Biochemist: The target is a YCII-related domain-containing protein from Sphingomonadales, possibly just one domain of it: MNTSNKRALRVAVHVPVAPATLAALLGGHRGALEDDPVMARMLAILRAPGALGDFGVYHGVAEIGLGWETFAPSPDANPTLGSAGQIEHSPTVTLVSWIPAEAPAEAIDGALAALMDAHPWEVPVIEVTETRLLVRG

The starting binder is this nanobody: QLQLVESGGGLVQPGGSLRLSCEASGFTFSSNNMYWYRQAPGKQRELVAFILKGGTAFYADSVKGRFTISRDNAKNTVYLQMNSLRPEDTAIYYCVTQEKGPGGSEDYWGKGTPVTVSS

The predicted pose of the binder on its target:
């Protein structure tokens, strides 16, 4: 079997979700993903025509990780979640997708800008990593 | 004070059209993303469409090809053109924006405008 490497950008978006969303997902109710107000925005971007999650015959491809972020807001912060100076556990879904490296630069930049713009936090965690996908052929 | 006022809802037959408007005040409209959500009786709120500050629009799968979101920054207004309406589009439609800050963001919701699609 012949294999080759395709260069891609791995995009990981850490999306804060409602506690009820995480609870429903952990209980096996996967439709809760689309019902979450914030996650729905990110999924709409993923599923729009474009390079994000584009594997040719499959579109909007992503992997979903469930969990929490932990953090302590500084004493001077005005946090949306939690209290200043206390350790917090924020329900978080990690949305992982890929952009083919050969996609036009404007398509790559547009997808990343949309994810940044739609993310609810001013300083979101969005990781972009160059990678190689092992493919047949 | 941040205010979002929806209008344009009403009763319409299946296959019909409505145009919703949301007039915004109390913030810099041109720097904010604008969202339409809806809530049918007994159901959770769901995203319908949104438009980023730069004008790029996104849609939920259930409304793609039928609904069009647009904005007029000069009038501080976002629109939702709803065509080929179906009974499952019956809901209260809410205009939403977010204000981001150093420690997070808050979503601000309008009062909603009801849409009923029925014979």

Where do they meet?

Structural biologist: All structures and binding effects here are computed, not measured. Numbering runs sequentially along each chain, without an antibody scheme. The nanobody's framework, CDR1 and CDR2 cover a helical surface that includes target R41, A44, I45, A114 and D117. CDR3 lies against the target loop from H119 to V123.

Biochemist: What does F58L do in the binder's CDR2?

Structural biologist: Computed binding goes down. The phenylalanine rests against target A44, I45, A48 and A114, whereas leucine reaches only I45. This patch of mostly small hydrophobic side chains probably suits a broad, flat ring. The starting design remains the current lead.

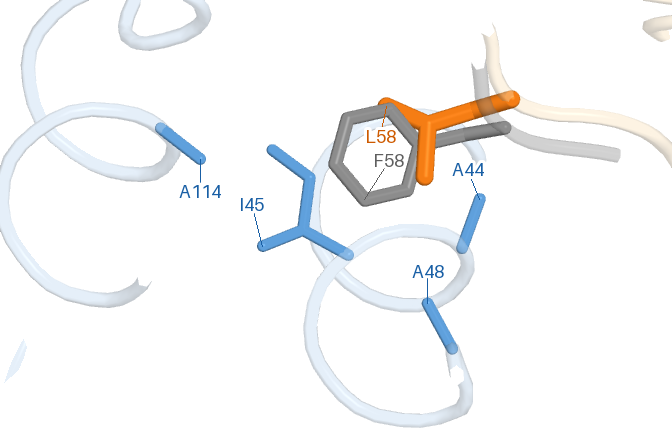
F58L is shown with the old side chain in gray, the new one in orange, and target A44, I45, A48 and A114 in blue. The close-ups each come from a single predicted structure, whose polar contacts are dashed; a bond that most other predictions lack is treated as absent in the text.

Biochemist: What about Y35K/G103E, in CDR1 and CDR3?

Structural biologist: That sends computed binding sharply down. Beforehand, Y35 lies against target R41 and G103 grazes target T80. The variant cannot be placed reliably, so its contacts are unknown. Lysine beside arginine could be repulsive, but this trial doesn't separate the changes.

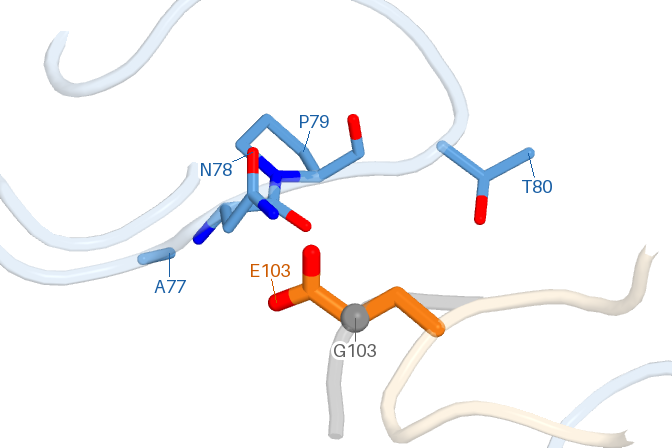
G103E is shown with target A77, N78, P79 and T80.

Biochemist: And D107T, in CDR3?

Structural biologist: Computed binding stays about level. Threonine gives up the aspartate's salt bridge to target R41. Among other shifts, binder K53 and D61 gain bridges to target D117 and R47, which may compensate. The change isn't kept.

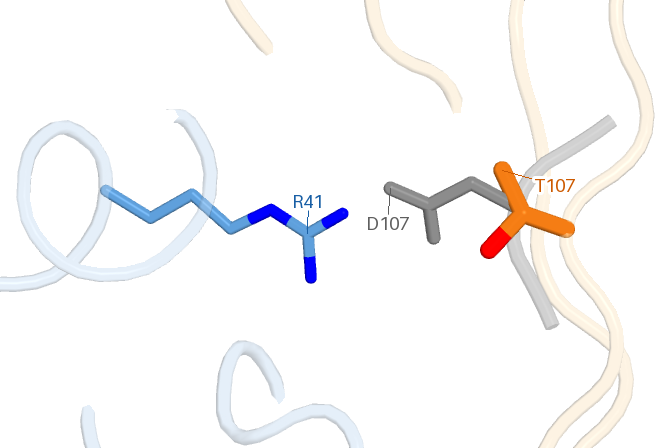
D107T is shown with target R41.

Biochemist: How does F58S/G101H fare?

Structural biologist: Computed binding goes down a long way. Serine only brushes target A44, leaving the ring's hydrophobic patch mostly bare, while CDR3 position 101 skims target E122 before and after. Given F58L, losing the ring is the likelier cause, though histidine may contribute.

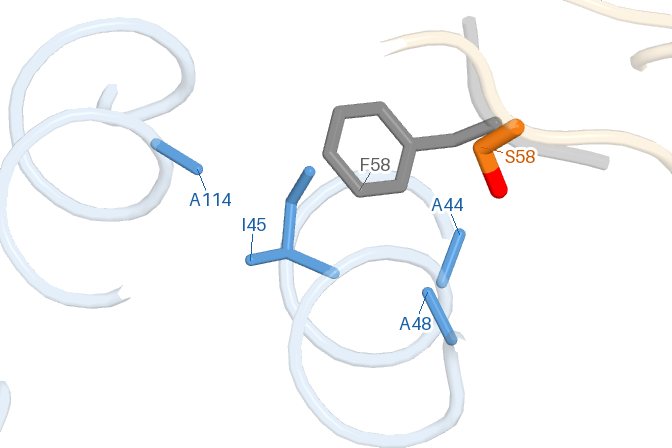
F58S is shown with target A44, I45, A48 and A114.

Biochemist: What happens with Y59I/G101P?

Structural biologist: The pair brings computed binding down. CDR2 position 59 loses a faint contact with target A44, and proline hardly engages target E122. Binder F58 also loses target A114, and binder K100 loses target E122. Either change might be displacing its neighbours.

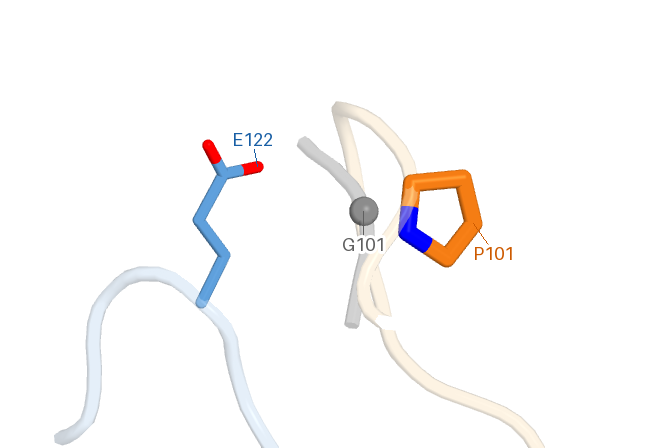
G101P is shown with target E122.

Biochemist: And T56A/G101Y?

Structural biologist: Computed binding goes up, and this becomes the current lead. Where glycine only skimmed target E122, Y101 makes a backbone-to-backbone hydrogen bond with it, and binder P102 does likewise with target V123. Tyrosine, less flexible than glycine, may favor an extended backbone that pairs with the target loop. CDR2 position 56 has no consistent contact either way, but its contribution can't be excluded.

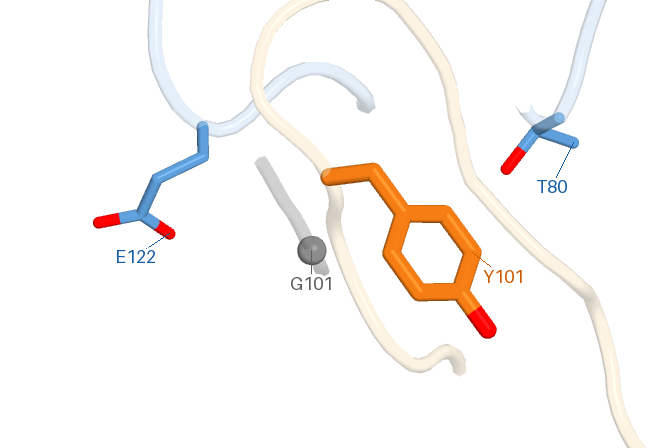
G101Y is shown with target T80 and E122.

Biochemist: What does Q98E do in CDR3?

Structural biologist: It takes computed binding up, and is carried forward. The glutamine lies against target P120, while the glutamate forms a salt bridge with target R41. The side chains are nearly the same size, so complementary charge is the likely explanation.

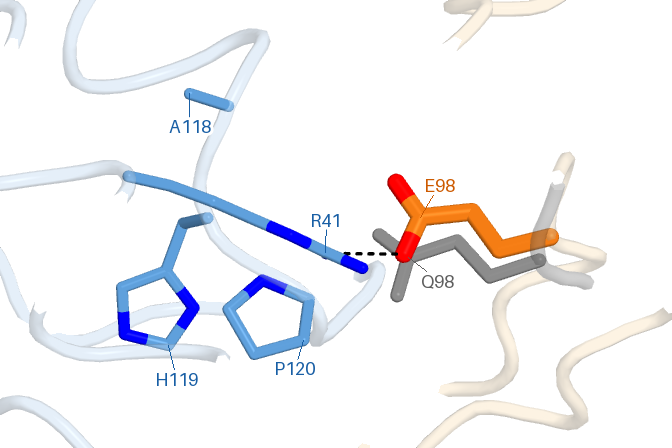
Q98E is shown with target R41, A118, H119 and P120.

Biochemist: How about N33P/K53Y, in CDR1 and CDR2?

Structural biologist: Computed binding hardly moves, so neither is kept. Proline cannot donate the hydrogen bond that N33 makes to the backbone of target D117. However, tyrosine rests against D117 and hydrogen-bonds to it, where lysine had only a marginal contact. Loss and gain may cancel.

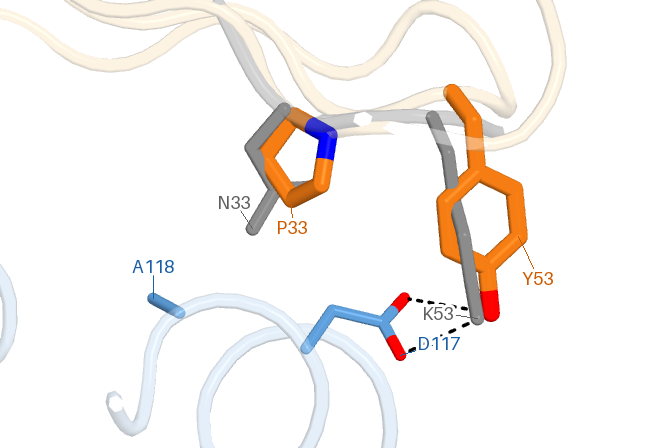
N33P/K53Y is shown with target D117 and A118.

Biochemist: What comes of L52M/P102I?

Structural biologist: Computed binding goes down steeply. In CDR2, methionine meets target A114, D117 and A118, just as leucine does. Isoleucine, though, leans on target E122 and loses the proline's backbone hydrogen bond and close fit with target V123. That suggests disrupted loop pairing, although methionine could also carry a cost.

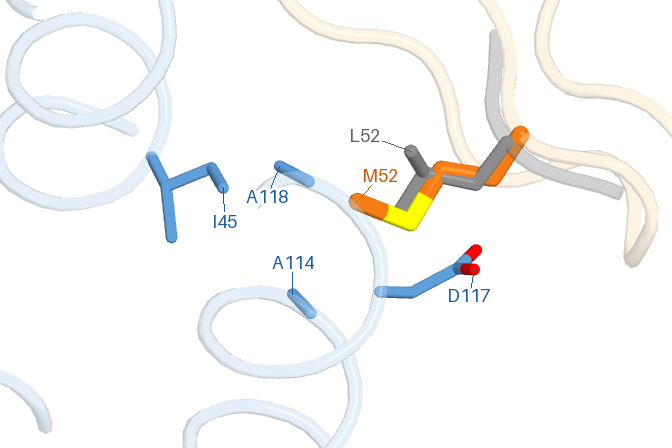
L52M is shown with target I45, A114, D117 and A118.

Biochemist: And F58L on the current lead?

Structural biologist: Here computed binding goes far down. Leucine keeps target A44 and I45 but misses A48 and A114, and binder F50 loses target I45. The added CDR3 contacts apparently cannot substitute for the ring's coverage.

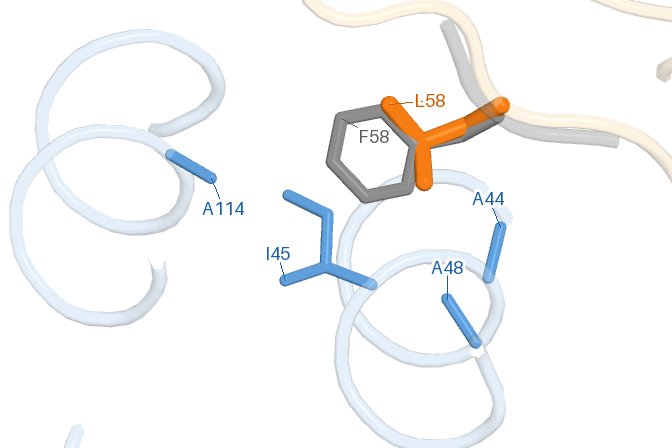
F58L is shown with target A44, I45, A48 and A114.

Biochemist: What about E106I, in CDR3?

Structural biologist: It leaves computed binding essentially unchanged and isn't kept. Glutamate has no lasting contact, and isoleucine merely brushes target T80, so the position seems peripheral.

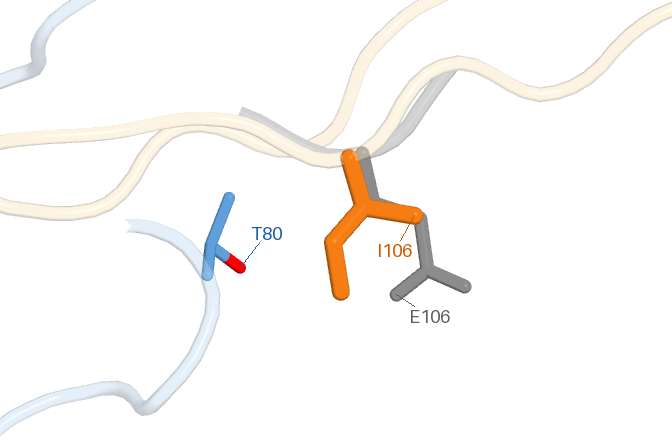
E106I is shown with target T80.

Biochemist: And next door, S105L?

Structural biologist: Computed binding goes down markedly. Both side chains sit against target P120, but with leucine the backbone hydrogen bond between binder P102 and target V123 disappears. The extra bulk may push CDR3 out of alignment.

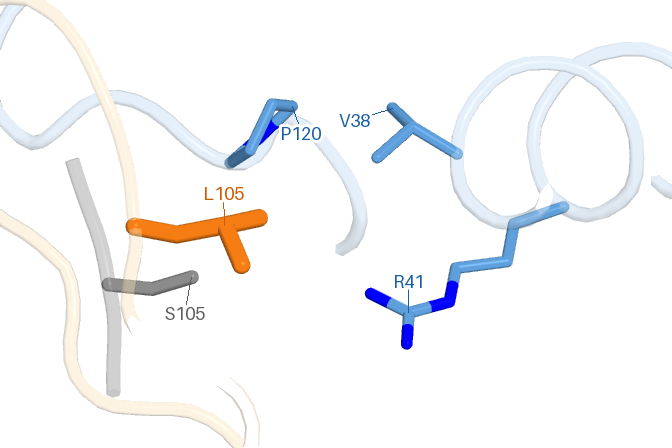
S105L is shown with target V38, R41 and P120.

Biochemist: How does D107T fare on the current lead?

Structural biologist: This time computed binding goes up, and the change is kept. The aspartate now only grazes target R41, which pairs with binder E98, so there is no salt bridge to sacrifice. Threonine makes no stable contact itself, but binder D61 gains a bridge to target R47, and binder F50 trades target A44 for A118. Those shifts also appear in the earlier D107T trial, so the difference is plausibly that E98 has made the aspartate redundant.

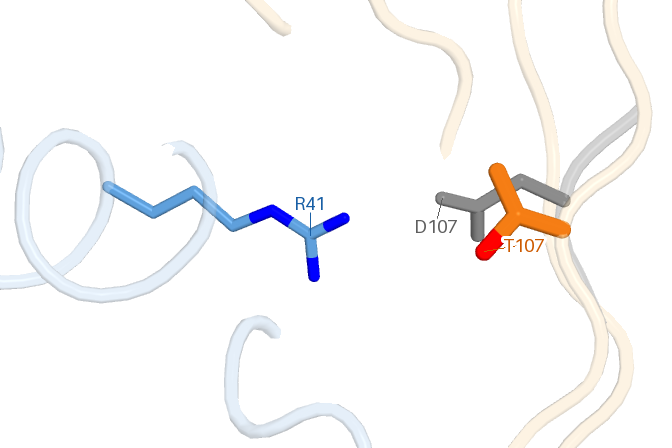
D107T is shown with target R41.

Biochemist: What does G103R do?

Structural biologist: Computed binding holds roughly steady, and the current lead stands. Glycine scarcely reaches target W121, while arginine lies against it and forms a salt bridge with target E69. Binder P102 loses its snug contact with target V123, perhaps offsetting those gains.

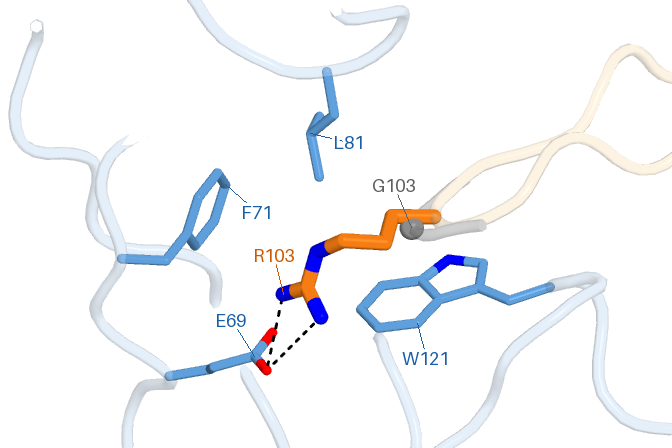
G103R is shown with target E69, F71, L81 and W121.

Biochemist: And N33V/P102F?

Structural biologist: With that pair, computed binding goes down. Valine touches target D117 but lacks the asparagine's hydrogen bond to its backbone. Phenylalanine touches target V123 without the backbone bond seen with proline. Binder L52 also loses target D117 and A118. Nonpolar contact seems a poor replacement for these bonds, though neither change is isolated.

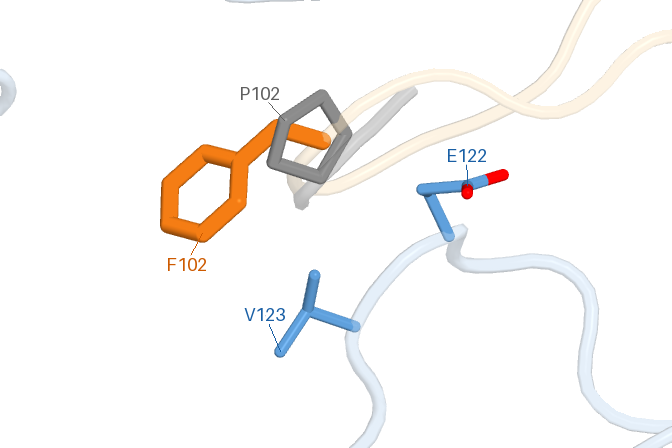
P102F is shown with target E122 and V123.

Biochemist: What about Y35T?

Structural biologist: Computed binding goes down. The tyrosine lies along target R41 and hydrogen-bonds to it, whereas threonine hardly contacts it, probably because it is too short. The bridge from binder D61 to target R47 is lost too.

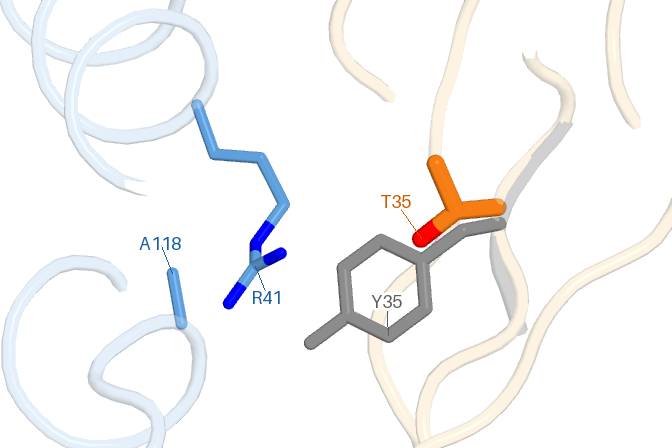
Y35T is shown with target R41 and A118.

Biochemist: Which design comes out best overall?

Structural biologist: The one carrying T56A/Q98E/G101Y/D107T. Its computed binding is far above the start's, and its interface is confidently predicted: QLQLVESGGGLVQPGGSLRLSCEASGFTFSSNNMYWYRQAPGKQRELVAFILKGGAAFYADSVKGRFTISRDNAKNTVYLQMNSLRPEDTAIYYCVTEEKYPGGSETYWGKGTPVTVSS

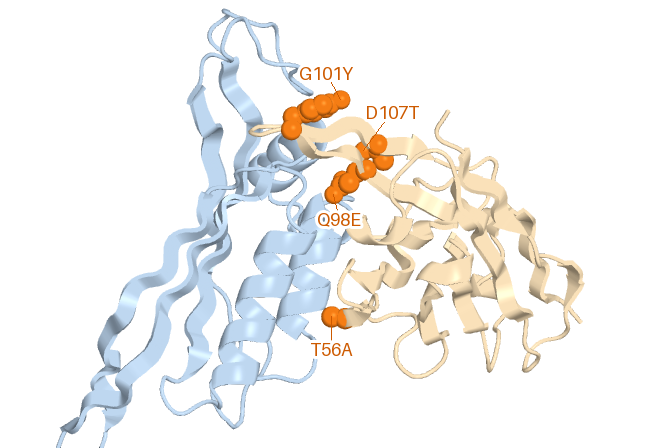
The whole final complex is shown with the target in pale blue, the binder in pale orange, and the T56A/Q98E/G101Y/D107T side chains as orange spheres.

Biochemist: So what does this target want from a binder?

Structural biologist: On the helices, the predictions favor an aromatic ring at binder position 58, covering target A44, I45, A48 and A114, with the binder's hydrophobic F50 and L52 alongside. Around target R41 they favor tyrosine at binder position 35 and glutamate at 98, and once that glutamate is present, neutral threonine over aspartate at 107. Framework Y37, L47, D61 and K64 also make contacts, but no trial varies them.

Along target E122 and V123, they favor backbone pairing, as with binder Y101 and P102, supported by K100 and a small S105. Target D117 seems to want a hydrogen-bond partner such as binder N33.

They argue against shrinking binder F58 or Y35 and against bulk at 105. Less certainly, because those changes come in pairs, they also disfavor lysine at 35 and large hydrophobic replacements for P102.